Substitutions in a minibinder against a DUF4440 domain-containing protein

Target, a DUF4440 domain-containing protein: MTAAQLQEHLHSLEERLLHPDREKDRKELTSLLASDFKEFCTSGRIFNINQLSHALQTSSARPATMSHFYVTALGEGAALATYHITTANSTSHHSSIWVQRNNRWQMLFHQGTIAA

Starting binder: SSSFYQYRGYLYLLLIMRGVYESGAPPEYEERLDAAVDRFERESPDDEEAFRRLLEEAYRILQEARAA

Here is the predicted structure of the unmutated complex.
């Protein structure tokens, strides 16, 4: 897979995760997340499957637009994606680490920061 | 409040759902979870407090499924 093909592929996966309400097979969509997935939230909390109760104080899905999507290869089967998310209320800068396991790309890590 | 939490909330729900689907628990746990999500999407899809309560319910179902 070329660098351009990898960027287009990961961009499409990120778009699917951004709009999960458009997906018919919720079980399949969950396969895009690594079992050891972790997120550093803008609140300063760490999100993973074992600490969900601490991250659930406020949350909702909202329409969002992704832009400035770029991928940097980090070696075989690893990539950094960086992008912007814009909602009606804010713009934020995001990074995700994707890893390829069993010929499947899965998001291992995500962090977002509110843009100044 | 953080806008990131607001639009990434479904990702958190998907992680909880994955946990229930992979728990090996009896199928009524998946059925309860799917019904709760369907009810939210039908009745209250734009209500932030309803979504927060859905996530809390989903997490409770996950905890029960893992203990089963």
């Amino acid at each position: 897979m070329t660098a351009a093909q990898l960027q287009e592929h990961l961009h499409s996966l990120e778009e699917r995760l951004l709009h999960p309400d458009r997906e018919k097979d919720r079980k399949e969509l969950t396969s895009l997340l690594a079992s050891d997935f972790k997120e550093f939230c803008t609140s300063g909390r760490i999100f993973n499957i074992n600490q969900l109760s601490h991250a659930l104080q406020t949350s909702s899905a909202r329409p969002a637009t992704m832009s400035h999507f770029y991928v940097t290869a980090l070696g075989e089967g690893a990539a950094l994606a960086t992008y912007h998310i814009t909602t009606a209320n804010s713009t934020s800068h995001h990074s995700s680490i994707w890893v390829q396991r069993n010929n499947r790309w899965q998001m291992l890590f995500h962090q977002g920061t509110i843009a100044a | 409040s953080s806008s990131f939490y607001q639009y990434r909330g479904y990702l958190y729900l998907l992680l909880i759902m994955r946990g229930v689907y992979e728990s090996g628990a009896p199928p009524e746990y998946e059925e309860r979870l799917d019904a709760a999500v369907d009810r939210f999407e039908r009745e209250s899809p734009d209500d932030e407090e309803a979504f927060r309560r859905l996530l809390e319910e989903a997490y409770r179902i996950l905890q029960e499924a893992r203990a089963a």

All structures and outcomes here were computed rather than measured, so every effect on binding is a prediction.

1. R18T changed helix 1 of the starting binder, the first incumbent, which had no reliable placement on the target and so no contacts to assign. Our calculations indicated that the substitution disfavored complex formation. The variant could not be placed reliably either, leaving the loss unexplained.

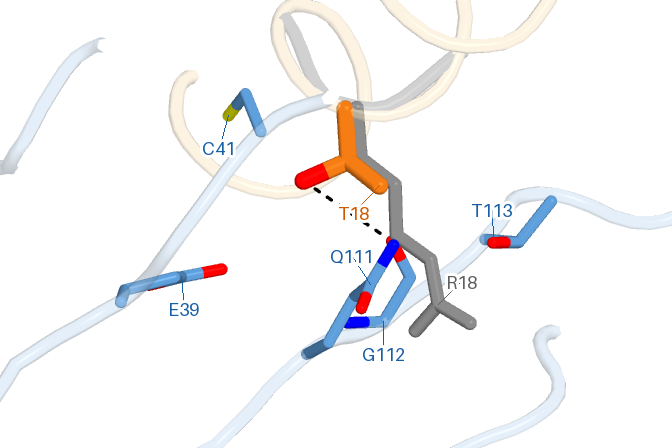
R18T near target E39, C41 and Q111 in an overlay, with the old side chain gray, the new one orange and target residues blue. Here and below, any dashes link polar atoms that lie close in one sampled model; the text counts only contacts that most of the models share.

2. E30W and D34Q replaced acidic residues in helix 2 whose partners, if any, were unknown. My guess from the models was that the pair weakened binding. The binder's position remained uncertain, and neither substitution could be blamed alone.

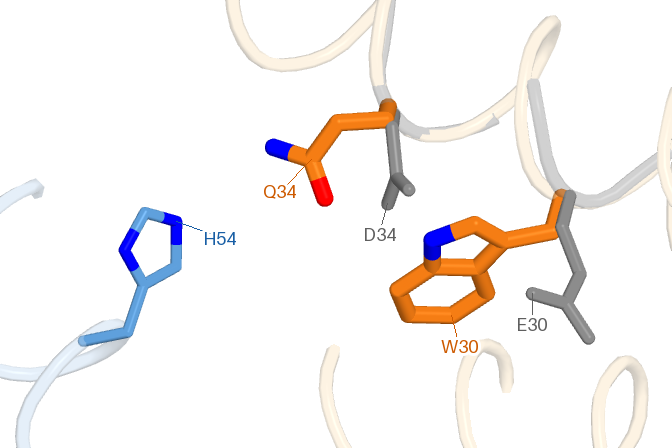
E30W and D34Q in an overlay, with target H54.

3. L15I and M17Y in helix 1 came with R52Y in helix 3, again at positions with no assignable contacts. Against the target, this variant was predicted to perform worse than the incumbent. No dependable complex emerged to show why.

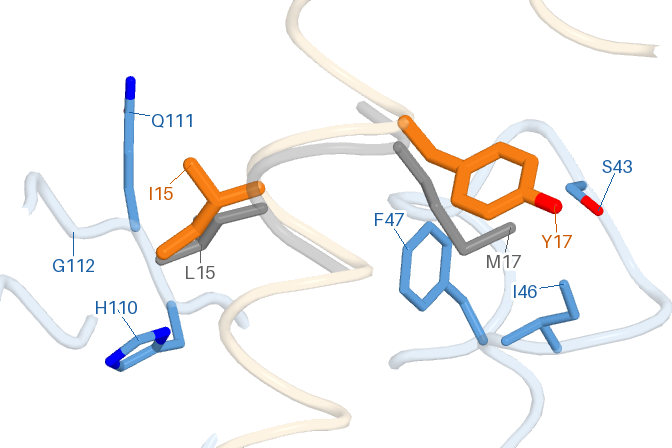
L15I and M17Y in an overlay, near target I46, F47 and H110.

4. Y7G and Y59F replaced tyrosines of undetermined role in helices 1 and 3. Together they tended to worsen modeled binding, and the starting design remained the incumbent. Glycine may have destabilized helix 1, but there was still no trustworthy interface to inspect.

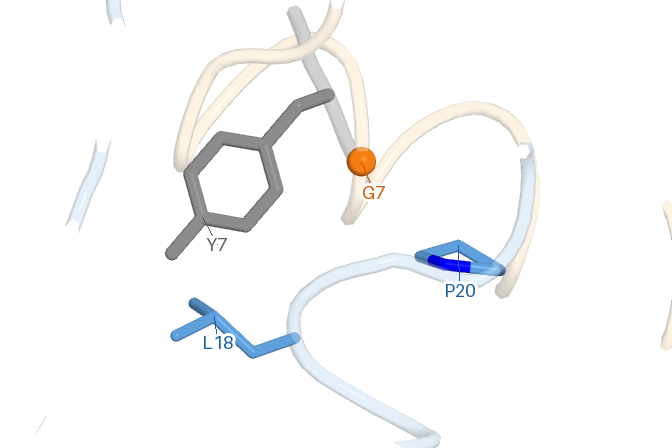
Y7G in an overlay, near target L18 and P20.

5. Y12H in helix 1 was paired with Y59F; neither tyrosine had defined contacts. Our calculations indicated that the pair favored complex formation, and this variant became the incumbent. The binder now took up a well-defined position. H12 hydrogen-bonded to target E39 and lay against target F47 and A55, while F59 met target L52, S53 and L56. A smaller, polar ring plausibly suited the space beside target E39, although Y12H was never tested alone.

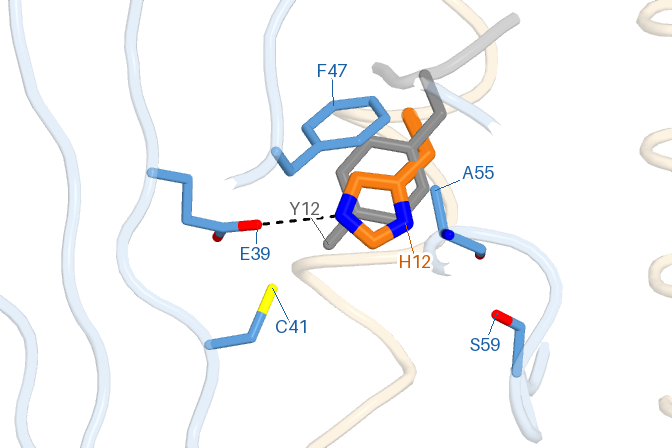
Y12H with target E39, F47 and A55.

6. R8E reversed the charge of a helix 1 residue that formed a salt bridge with target E39 and touched target H110. My reading of the prediction was that it greatly strengthened binding, and it was carried forward. The binder shifted, letting E8 hydrogen-bond to the backbone of target T42 and rest against target E39, C41 and T42. Binder Y7 and L11 both reached target L17, while some contacts of binder Y7, L15 and R18 were lost. The new seating apparently outweighed both the lost salt bridge and the like charge of target E39 nearby.

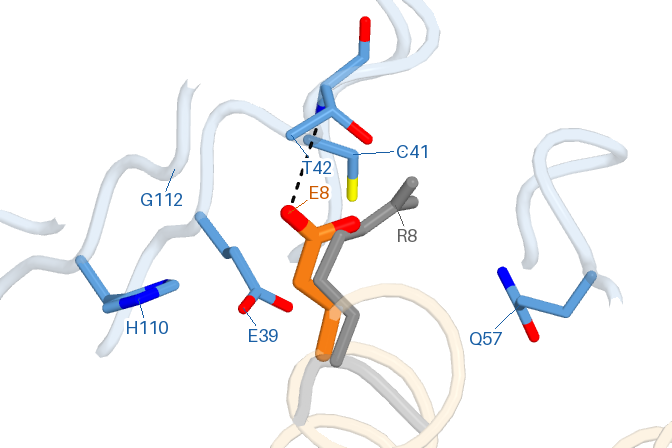
R8E with target E39, C41, T42 and H110.

7. E48Y put an aromatic ring in helix 3, where glutamate had lain against target T58 and S59. The variant was predicted to perform far worse than the incumbent. The binder no longer had a reliable placement. Tyrosine may have been too bulky beside that target loop, though no contacts were available to confirm it.

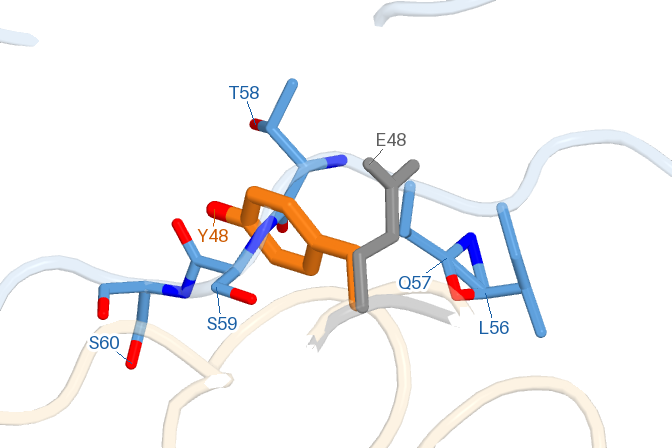
E48Y overlaid on the incumbent's pose, near target Q57, T58 and S59.

8. E30K and E56Q altered a helix 2 glutamate that was salt-bridged to target K27 and a helix 3 glutamate touching target L52. In the models, the pair worsened binding severely. The complex became too uncertain to interpret. Repulsion between binder K30 and target K27 was a reasonable suspect, but its effect could not be separated from that of E56Q.

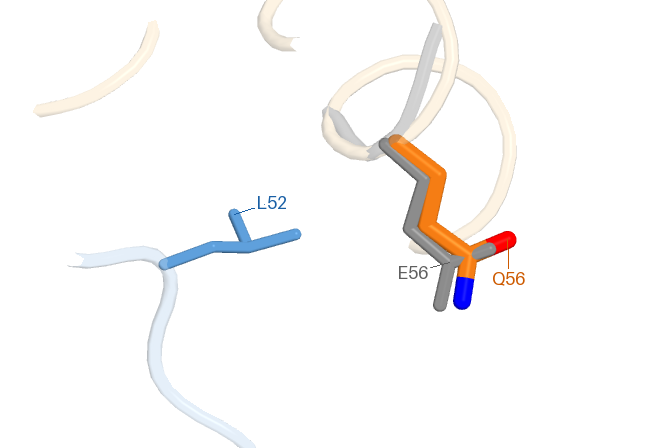
E56Q overlaid on the incumbent's pose, beside target L52.

9. R18Q, E48V and F59E came together. Binder R18 had touched target T30 and S35 and hydrogen-bonded to the backbone of target S31 and L33, close to the like charge of target R104. E48 had met target T58 and S59, and F59 had met target N50 and L52. Our calculations indicated that the combination favored complex formation, and all three entered the incumbent. Q18 hydrogen-bonded to the backbone of target T30 and L33, V48 kept the same loop contacts, and E59 touched target L52 and hydrogen-bonded to target H54. Binder L11, L15 and I16 gained packing against target M107, L33 and L52, respectively. Relief of charge repulsion, the new hydrogen bond and the added hydrophobic contact could each have contributed.

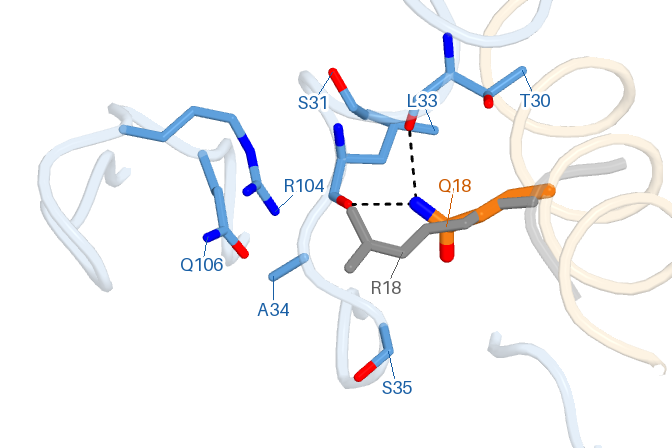
R18Q with target T30, S31, L33 and R104.

10. Y21D removed a helix 1 ring lying across target R26, K27 and T30, while R52M removed an arginine hydrogen-bonded to the backbone of target H54 and L56. My guess from the calculations was that the pair greatly weakened binding. D21 found no lasting partner, and M52 merely rested against target L56. Contacts gained by binder M17 and D34 apparently could not make up for the lost aromatic packing and hydrogen bonds, though the share of each substitution was unclear.

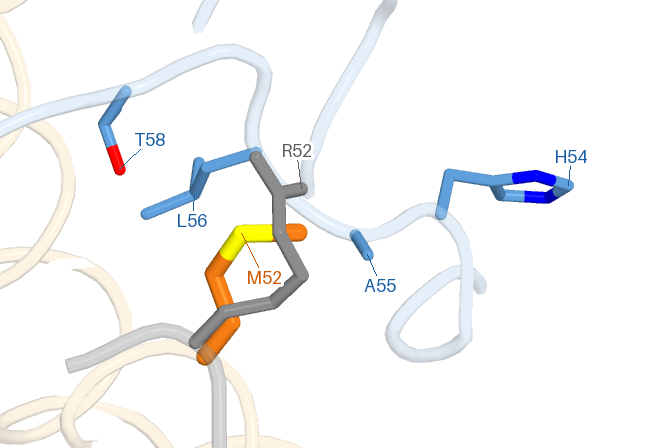
R52M with target H54, A55 and L56.

11. S3G changed a residue in the binder's N-terminal loop whose backbone hydrogen-bonded to that of target T58. The variant was predicted to perform on par with the incumbent and was not kept. G3 only grazed target T87 and S90. Binder F4 gained contact with target T113 and I114, and binder R66 bonded to the backbone of target I49, but binder E59 lost its hydrogen bond to target H54. The gains and losses may have canceled.

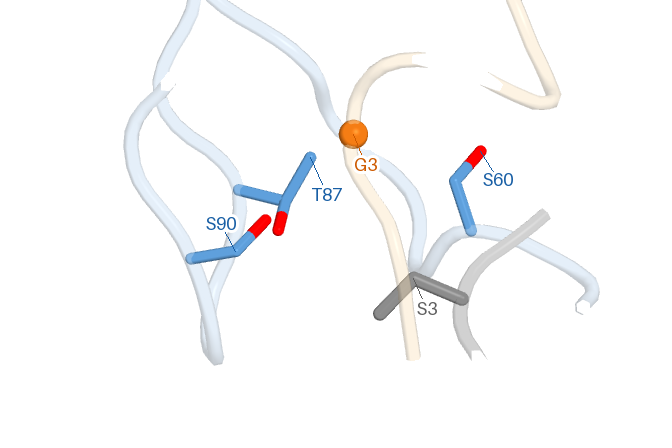
S3G in an overlay, with target S60, T87 and S90.

12. Y7N and E8S shortened neighboring side chains in helix 1. Y7 had hydrogen-bonded to target E14 amid target L17, L18, Y83, I85 and H110, and E8 had bonded to both the side chain and backbone of target T42. The pair tended to worsen computed binding. N7 scarcely reached target L18 and Y83, and S8 hydrogen-bonded to target E39 instead. The shorter residues probably left this part of the site underfilled.

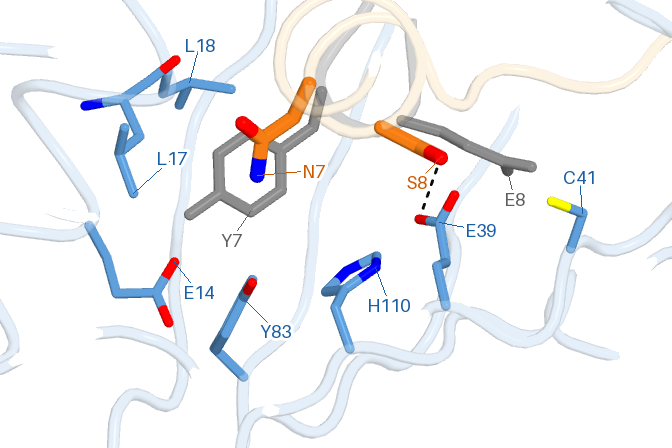
Y7N and E8S with target E14, L17, L18, E39 and Y83.

13. L62M replaced a helix 3 leucine that just brushed target I49. Our calculations indicated that it was neutral toward complex formation, and the incumbent stood. M62 made fuller contact with target I49 and L52, suggesting that extra packing at this edge counted for little.

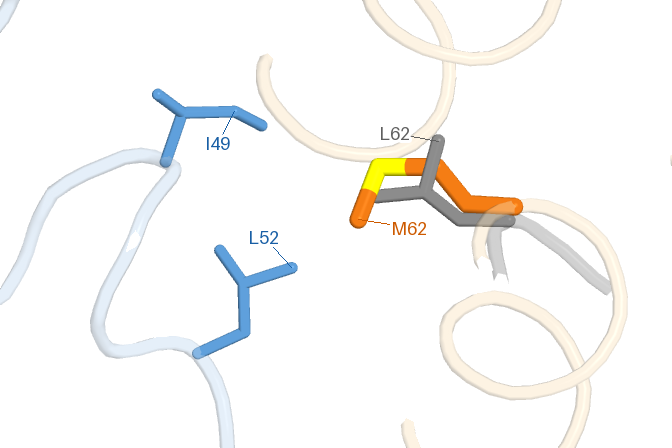
L62M with target I49 and L52.

14. E8R and Q18R restored starting arginines where E8 had bonded to target T42 and Q18 to the backbone of target T30 and L33. My reading of the models was that the pair weakened binding sharply. The binder shifted, and R8 formed a salt bridge with target E14 and hydrogen bonds with target Y83 and H110, while binder Y7 lost its hold on target E14, L17 and Y83. R18 kept the backbone bonds but again lay near target R104. Arginine at position 8 seemed to compete with Y7 for its partners, consistent with the large effect of R8E alone in variant 6.

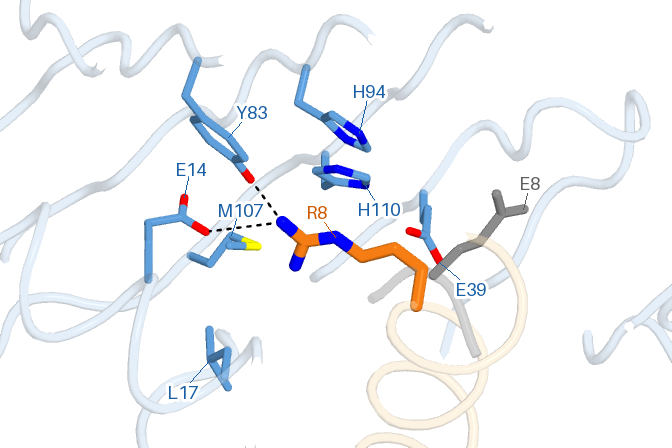
E8R with target E14, E39, Y83 and H110.

15. S3A, Y7G and Q18R changed the serine paired with the backbone of target T58, the tyrosine lodged among target E14, L17 and Y83, and the glutamine bonded to target T30 and L33. Against the target, this variant was computed to perform far worse than the incumbent. It had no credible placement. Losing the tyrosine ring was a plausible cause, since every variant lacking Y7 fared worse, but each of those also carried other substitutions.

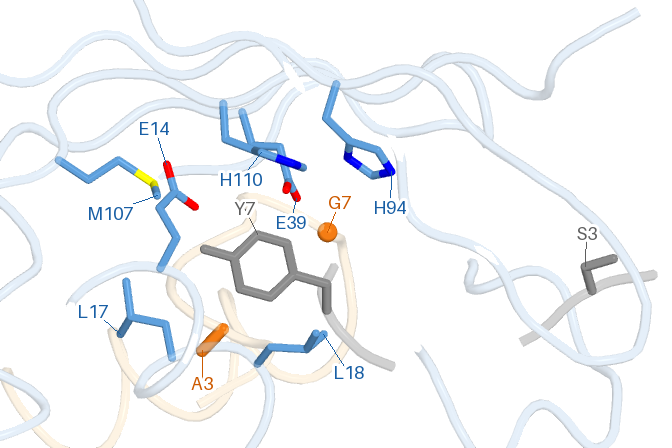
Y7G and S3A overlaid on the incumbent's pose, with target E14, L17, L18 and H110.

16. Q6S shortened a helix 1 residue that leaned on target R62. It tended to leave predicted binding alone and was not adopted. S6 only skimmed target S59, and binder R52 lost its bond to the backbone of target L56. The glutamine's contact appeared dispensable.

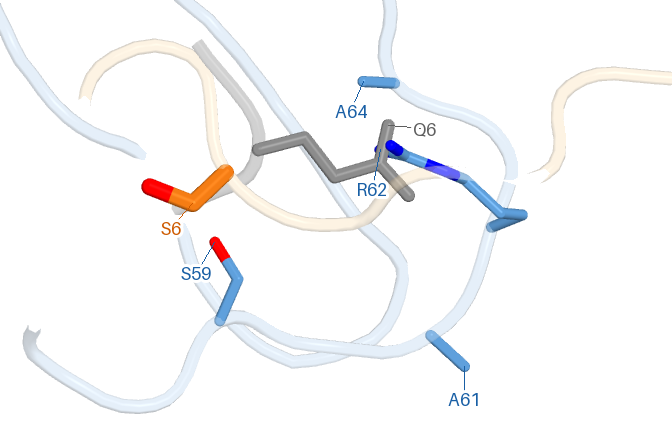
Q6S with target S59, A61 and R62.

The best design overall was variant 9, which carried R8E, Y12H, R18Q, E48V and Y59E relative to the start and was predicted to bind far better.

Final binder: SSSFYQYEGYLHLLLIMQGVYESGAPPEYEERLDAAVDRFERESPDDVEAFRRLLEEAERILQEARAA

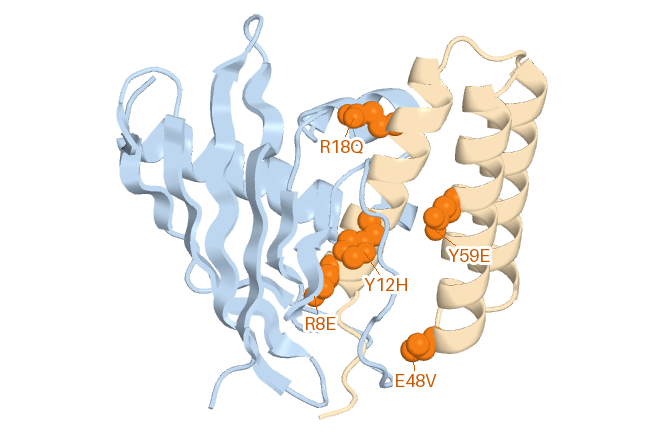
The final complex, with the target pale blue, the binder pale orange and the side chains that differ from the start as orange spheres.

The predictions favored an interface centered on binder helix 1. They supported tyrosine at position 7, with its ring against target L17, L18 and Y83 and a hydrogen bond to target E14. Glutamate at 8, bonding to target T42, was the only gain traced to a single substitution. Histidine at 12, facing target E39, and a neutral hydrogen-bonding residue at 18 each arrived within a favorable combination. Leucines at 11 and 15 covered hydrophobic surface around target F37.

On the flanks, the favored design set an aromatic residue at 21 and acidic residues at 30, 34 and 38 against target R26 and K27. Helix 3 followed the target loop from L52 to S59 with a compact valine at 48, a backbone-binding arginine at 52 and a glutamate at 59 bonded to target H54. Binder positions 3, 6 and 62 tolerated the substitutions tried, without benefit.

The predictions argued most directly against arginine at binder position 8, despite its salt bridges, and against tyrosine at 48. On the less direct evidence of combined substitutions, they also discouraged shrinking Y7, placing positive charge at 18 or 30, and giving up Y21 and R52 together.